The target was a thioredoxin fold domain-containing protein from Klebsiella pneumoniae.

Target sequence: MESLPLDTITYKAPDEKYVIGVFTDITCGFCQKLHSDLQSYLDKGITIKFIAYPRAGMNSMIARNMASVWCADDKPAALTRAMKGDGLPEKQPTKACMDSIQSQFNAGNMFKLSGTPSGLSLKGLC

Starting minibinder sequence: QKYIFIQIYDLGGGRDLIVISVAPDWPSDKDIVKELVVDEDDDDTADKLLKAIEEALKKKEKQ

The predicted pose of the binder on its target:
Amino acid sequence: MESLPLDTITYKAPDEKYVIGVFTDITCGFCQKLHSDLQSYLDKGITIKFIAYPRAGMNSMIARNMASVWCADDKPAALTRAMKGDGLPEKQPTKACMDSIQSQFNAGNMFKLSGTPSGLSLKGLC
Amino acid sequence: QKYIFIQIYDLGGGRDLIVISVAPDWPSDKDIVKELVVDEDDDDTADKLLKAIEEALKKKEKQ
């Protein structure tokens, strides 16, 4: 993950065994469930890097809200609060943070499945 | 040099598809090594994910 050129938000496991990248949207139900049980993953040695993917697109309020989170001084704390519904940073995101979210969104779109190996029908990245 | 990527797709009906890829940089659909379907009510998602990651890494070691 260190060679990825993305400004991810990282939660490090104290006894790190694995590093995973998760494409995430702060309104995604699975991502919110993952955050509610985050310590279980860290306790198992799973370091998690969240890659921004505002599924409503870059012109959405979700994208602006995620950019505010990525602009926070304590990004992990801000992301956790956003995922729990406990609030968003009050500051407007900078252009730099919007550009960072755009880069991460583009990365997610480049690795969009055109069809699953299992043949399942997909609604889109969560 | 191994990166693990997790993608989550909404299947509807309270189910999600989790796609696990292992790649040297950015994954393609040929880098997918594991898929699992989880229910939003599952209590053991972390255990399932850890097991799937370990299986995916073992598979890539065999090339």

All structures and effects on binding described here were computed predictions, not measurements.

Trial 1 changed the binder's Y to L at position 3 and F to H at position 5, and was predicted to impair binding. In the first strand, Y3 had rested on target M1 and F5 on target L4. The variant could not be placed reliably, so weakened hydrophobic packing was only a possible cause. The starting design remained the running best.

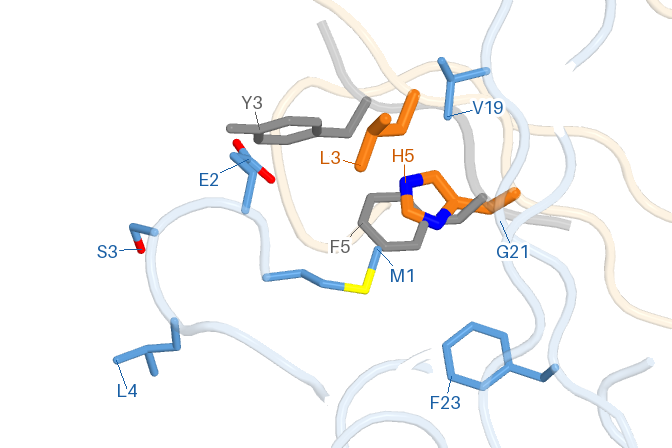
Y to L at position 3 and F to H at position 5, with old side chains in gray, new ones in orange, and target residues, including M1, L4 and F23, in blue. Each close-up shows one of several predicted models, with close polar atoms joined by dashes; the discussion ignores those that don't recur across predictions.

In trial 2, I to V at position 53 and E to P at position 54 gave a predicted loss. Binder I53 had contacted target I20, while its helix neighbor E54 had no consistent partner. No dependable binding arrangement emerged. Proline may have disrupted the helix, though its effect could not be separated from the valine's.

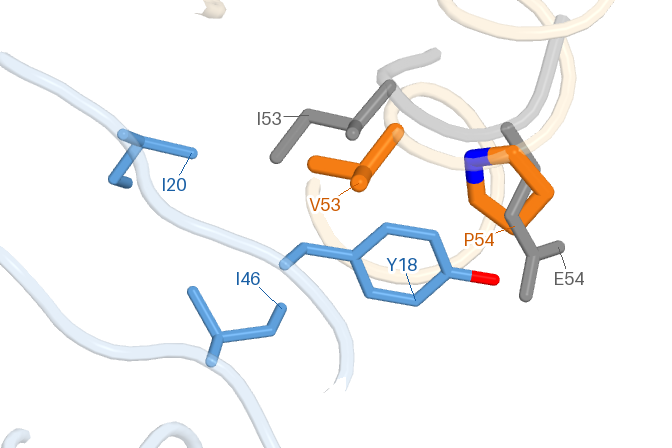
I to V at position 53 and E to P at position 54, near target Y18, I20 and I46.

Trial 3, L to F at position 57, left predicted binding about the same. Both side chains lay against target Y18 from the binder's helix, and the aromatic ring apparently offered no advantage. Leucine stayed.

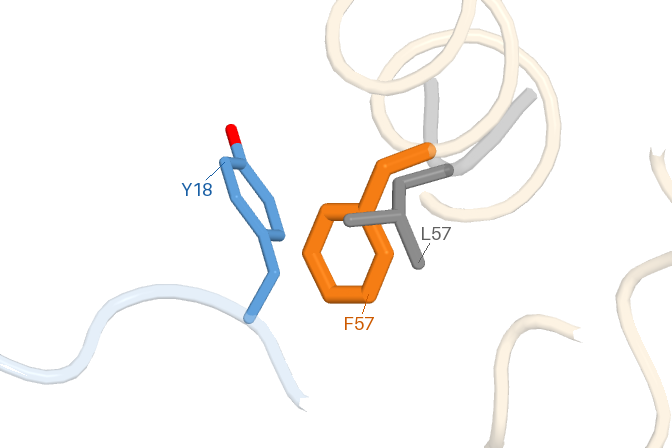
L to F at position 57, beside target Y18.

A to V at position 46, in trial 4, also made no clear predicted difference. This helix position had touched target Y41; valine kept that contact, added a backbone hydrogen bond to it and reached target K33, L34 and D37. Elsewhere, binder D25 met the target's N-terminus and binder L49 left target Y41. The mutation was not kept.

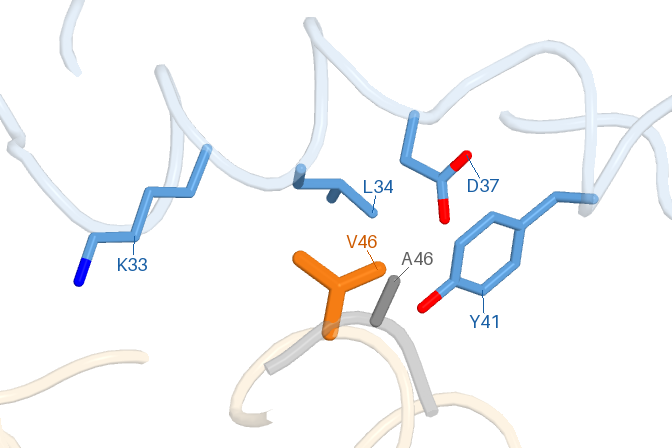
A to V at position 46 near target K33, L34, D37 and Y41, with the old binder overlaid on the new pose.

Trial 5 combined S to E at position 21 with E to D at position 54, for a predicted loss. Neither original residue, in the second strand and helix respectively, had steadily touched the target, and the variant's placement was uncertain. The contacts did not explain the result.

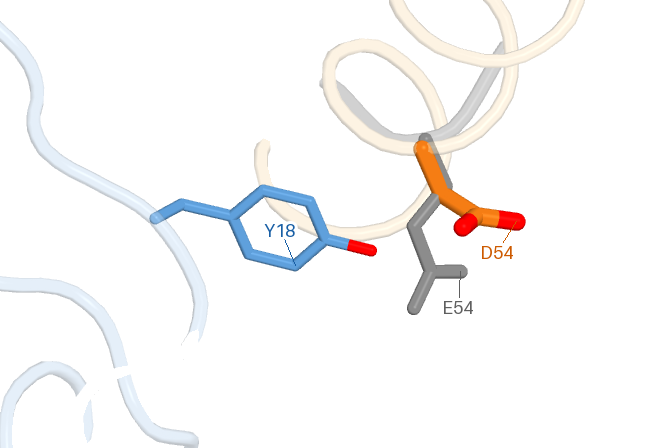
E to D at position 54 near target Y18, with the variant overlaid on the earlier pose.

With I to V at position 8 and P to K at position 27, trial 6 was predicted to be roughly neutral. The binder shifted: its strand residue 8 stayed on target F30 but moved its backbone pairing from target C126 to K123 and G124. Loop residue 27 traded packing against target F111 for a hydrogen bond to target S3. The running best was unchanged.

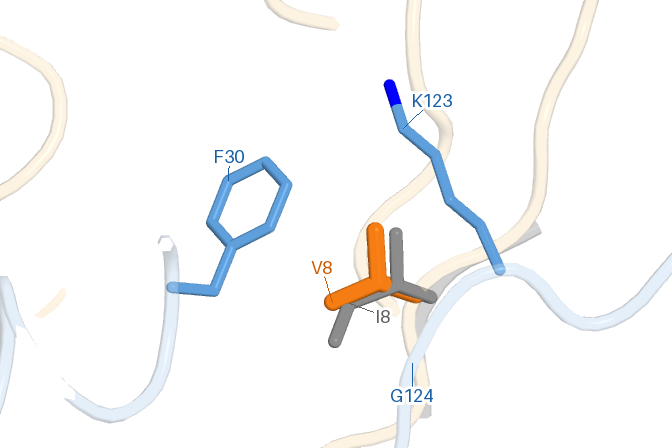
I to V at position 8 near target F30, K123 and G124, with the old binder overlaid on the new pose.

Trial 7 introduced A to R at position 46 and produced neither a predicted gain nor a loss. Arginine formed a salt bridge with target D37 in place of alanine's contact with target Y41. The exchange seemed about even, and alanine was retained.

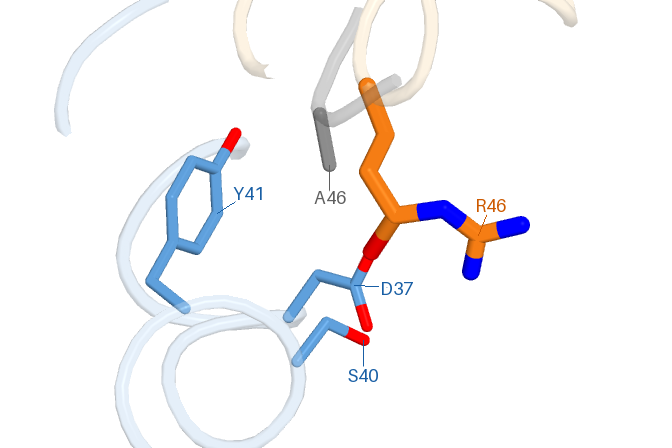
A to R at position 46 near target D37, S40 and Y41, with the old binder overlaid on the new pose.

In trial 8, Y to D at position 9 and L to Q at position 11 were predicted to impair binding. In the first strand, binder Y9 had hydrogen-bonded to the backbone of target L113 and lain against L113, L122, G124 and L125, while binder L11 covered target L120. Neither replacement held a contact, and the third strand let go of target L113 and P117. Polar side chains probably suited this leucine-rich surface poorly.

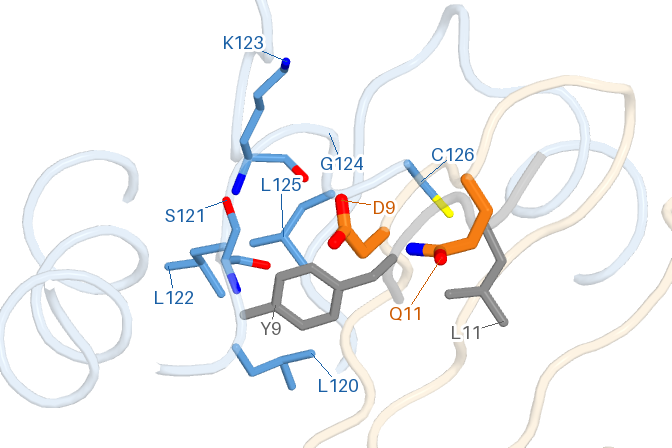
Y to D at position 9 and L to Q at position 11, beside target residues L120 through C126.

Trial 9, A to Q at position 23, was predicted to improve binding. Alanine in the second strand had no regular partner, and glutamine only grazed target F111. Binder F5 also gained target F23, and binder A46 gained target S40 and K44, so the benefit may have been partly indirect. This variant became the running best.

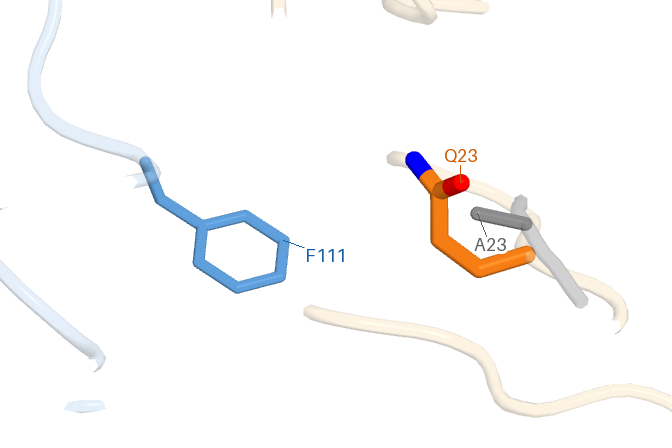
A to Q at position 23, beside target F111.

Trial 10 added I to T at position 4 and L to I at position 50 to that design and brought a predicted loss. Threonine preserved the strand's contact with target I20 and backbone pairing with G21. Helix residue 50 kept target K44 but exchanged Y18 and I46 for S40 and Y41, while binder Y9 lost target L113. Either mutation could have been responsible, and neither was kept.

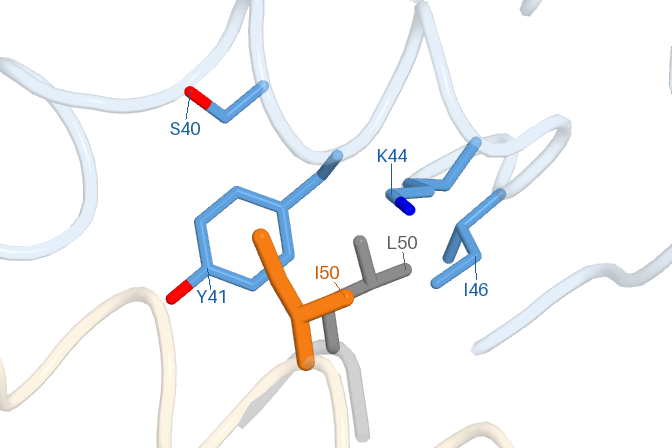
L to I at position 50 near target S40, Y41, K44 and I46, with the old binder overlaid on the new pose.

The single mutation of trial 11, I to T at position 18, was predicted to impair binding. Isoleucine had reached target F30 from the second strand, but threonine made no lasting contact. The binder shifted, and its I8 lost backbone pairing with target C126. A larger, nonpolar side chain against F30 seemed to help hold the sheet in place.

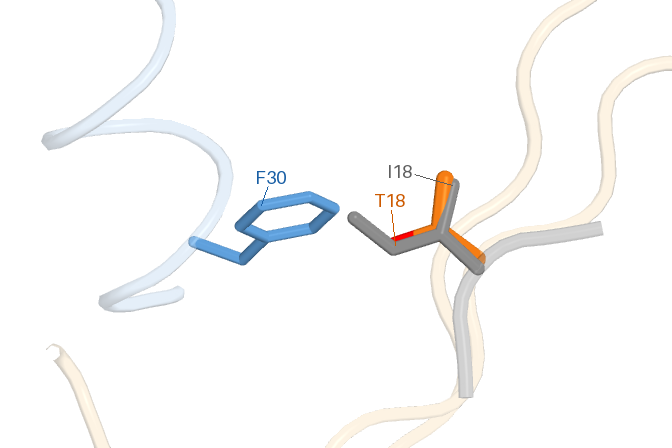
I to T at position 18 near target F30, with the old binder overlaid on the new pose.

Trial 12 paired L to Q at position 11 with I to V at position 32, and the outcome was a predicted loss. Glutamine only brushed target L120, where leucine had packed, and the shorter valine in the third strand no longer reached target L113. The binder moved, and its I6 lost backbone pairing with target F23. Reduced hydrophobic coverage was a plausible cause.

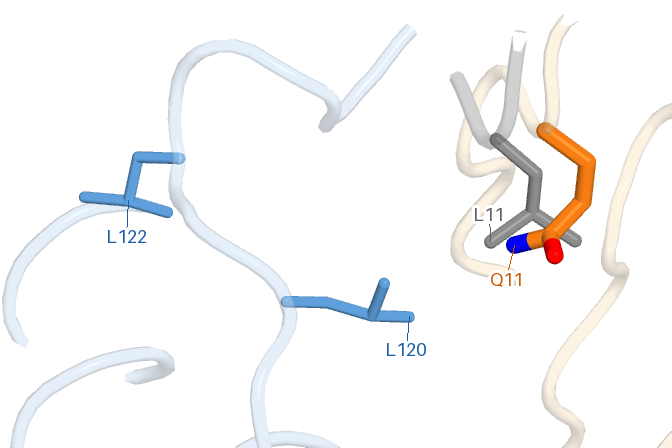
L to Q at position 11, beside target L120 and L122.

In trial 13, D to E at position 39 and L to R at position 49 caused a large predicted loss. Binder D39, in the third strand, had only skimmed target K33, whereas helix residue L49 had leaned on target Y41. The variant had no reliable placement. A charge at this packed helix position may have been costly, but arginine was not tested alone.

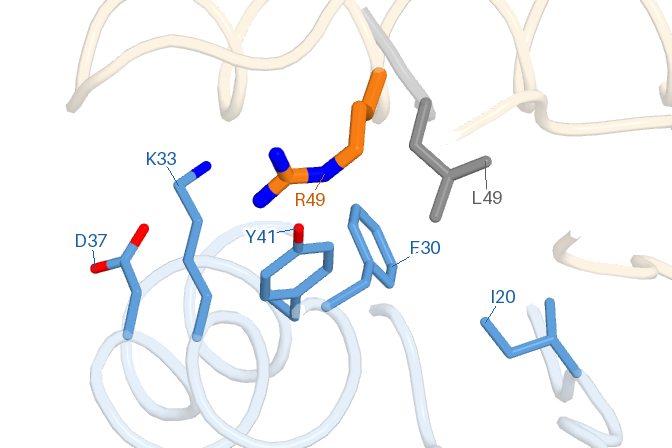
L to R at position 49 near target F30, K33, D37 and Y41, with the variant overlaid on the earlier pose.

Trial 14 made D to Y at position 16 and L to M at position 17, yielding a predicted gain. In the second strand, tyrosine packed against target F30, which aspartate had scarcely reached. Methionine settled on target L120 and L122, replacing leucine's glancing contacts with T116 and L122. Fuller hydrophobic packing probably outweighed the lost hydrogen bond from binder T45 to target K33. Both mutations entered the running best, their separate shares unknown.

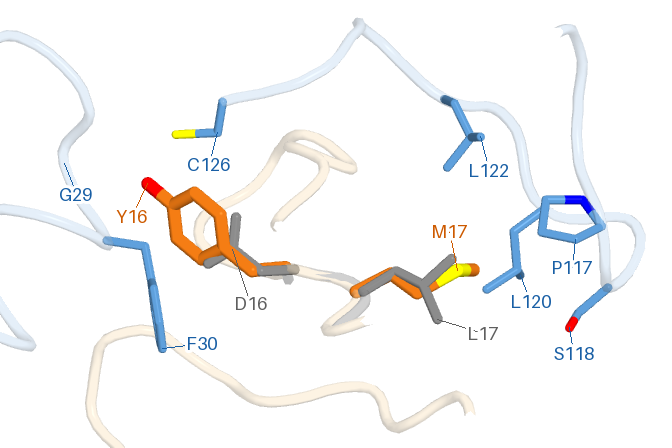
D to Y at position 16 and L to M at position 17, near target F30, P117, L120, L122 and C126.

Trial 15, I to L at position 6 with E to L at position 35, left predicted binding essentially unchanged. Binder L6 maintained backbone pairing with target G21 and F23 and contact with V22, but not I20. In the third strand, residue 35 stayed on target P117 while losing its hydrogen bond to S118. Binder D10 gained a salt bridge to target R55, perhaps compensating. Neither mutation was carried forward.

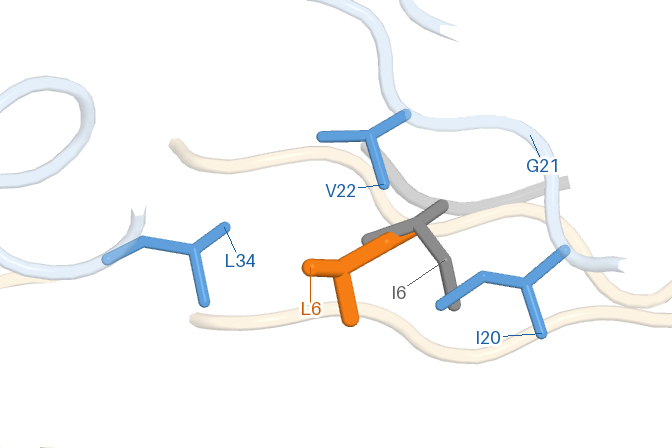
I to L at position 6, near target I20, G21, V22 and L34.

Y to L at position 3 and I to R at position 18, in trial 16, were predicted to impair binding severely. The binder shifted, taking residue 3 from target M1 and L4 to L122 and K123. Arginine lost isoleucine's contact with target F30, as threonine had. This again suggested a need for a nonpolar residue at 18, although the mutation at 3 had also featured in an earlier loss.

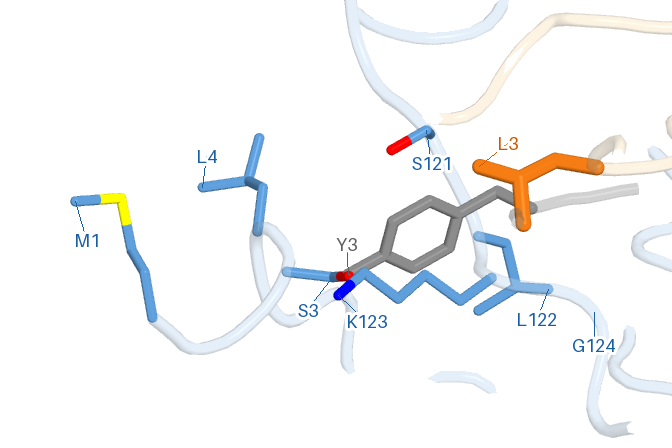
Y to L at position 3, with target M1, L4, L122 and K123.

Trial 17 changed two loop residues, D to Y at position 31 and E to I at position 40, and was predicted to improve binding. Tyrosine lightly touched target F111 and S114, where aspartate had no steady contact. Glutamate had merely grazed target K33; isoleucine packed against K33 and F30 and made a backbone hydrogen bond to K33. Binder Q7 also gained a hydrogen bond to the backbone of target G108, though some packing on target L122 disappeared. Covering F30 further may have helped, but neither mutation was isolated. Both joined the running best.

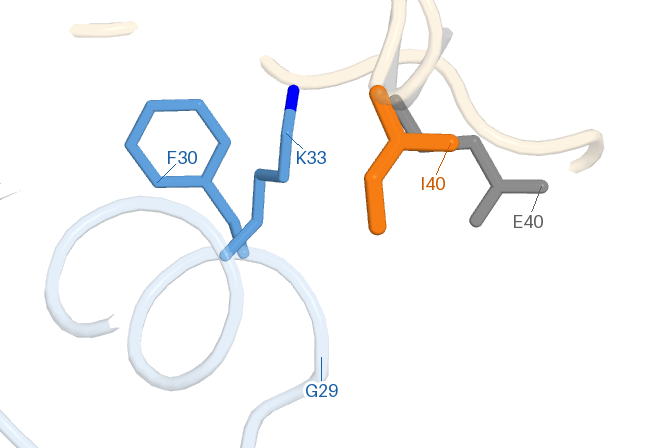
E to I at position 40, near target G29, F30 and K33.

In trial 18, D to Y at position 29 and A to I at position 46 gave a predicted loss. Loop residue 29 had no stable target contact in either form. Residue 46 kept target Y41 but left S40 and K44 for K33, L34 and D37, and hydrogen bonds from binder Q7 and D42 to the target vanished. Valine had made similar contacts without penalty in an earlier design, so added bulk was not a clear explanation.

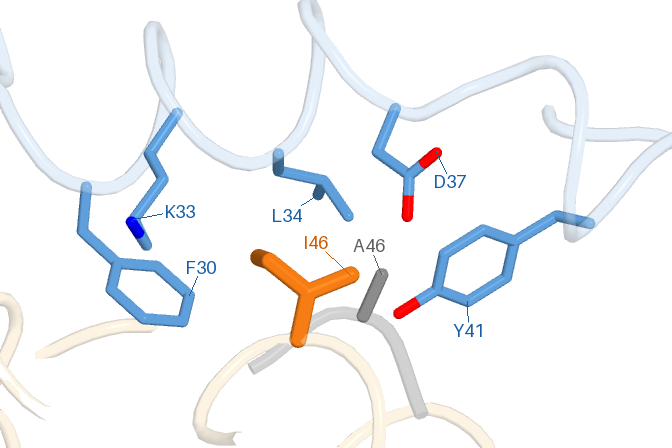
A to I at position 46 near target K33, L34, D37 and Y41, with the old binder overlaid on the new pose.

Trial 19 combined I to T at position 4 with I to L at position 6 and was predicted to impair binding. Backbone pairing with target G21 and F23 survived, but residue 6 left target I20, and binder Q7, I40 and D42 lost hydrogen bonds to the target. Both trials with threonine at 4 were losses, hinting that target I20 favored a nonpolar neighbor, though each included another mutation.

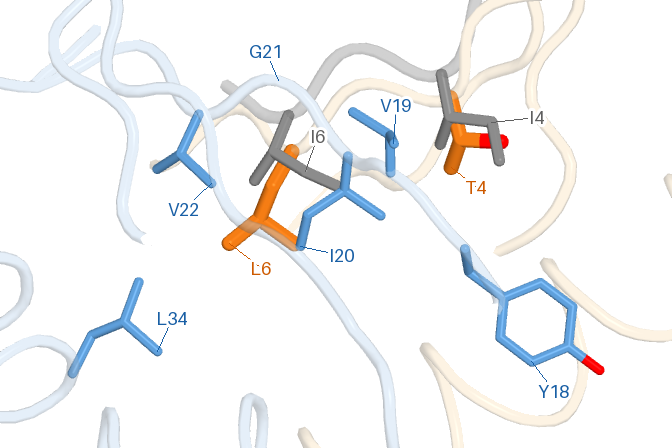
I to T at position 4 and I to L at position 6, near target I20, G21 and V22.

The best design overall came from trial 17 and showed a large predicted gain over the start. It carried D to Y at position 16, L to M at position 17, A to Q at position 23, D to Y at position 31 and E to I at position 40.

Final minibinder sequence: QKYIFIQIYDLGGGRYMIVISVQPDWPSDKYIVKELVVDIDDDDTADKLLKAIEEALKKKEKQ

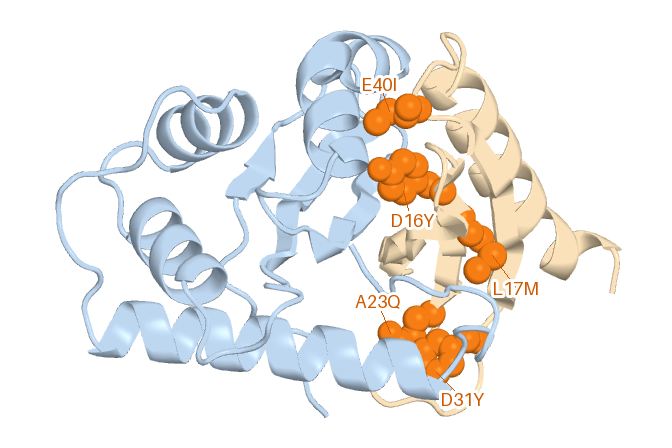
The whole final complex, with the target in pale blue, the binder in pale orange and side chains that differ from the start as orange spheres.

The predictions favored a binder whose first strand paired its backbone with the target, through binder I4 and I6 at target G21 and F23, and binder I8 and D10 at target C126 and G124. Around that strand they favored hydrophobic coverage. Target F30 was surrounded by binder I8, Y16, I18, V38, I40 and T45, with the most direct evidence for a nonpolar side chain at 18. Binder M17 covered target P117 and L120, while the aromatic F5 and W26 and the glutamines at 7 and 23 met target F111. On the binder's helix, nonpolar A46, L49, L50, I53 and L57 lined the surface around target Y41 and Y18, with some tolerance for other side chains at 46 and 57.

The predictions disfavored polar or charged replacements at binder position 18. On the weaker evidence of paired mutations, they also disfavored such replacements at 4, 5, 9, 11 and 49, leucine at 3, and proline within the helix. Overall, they favored preserving the existing nonpolar contacts and extending from lightly engaged positions toward target F30, F111 and L120.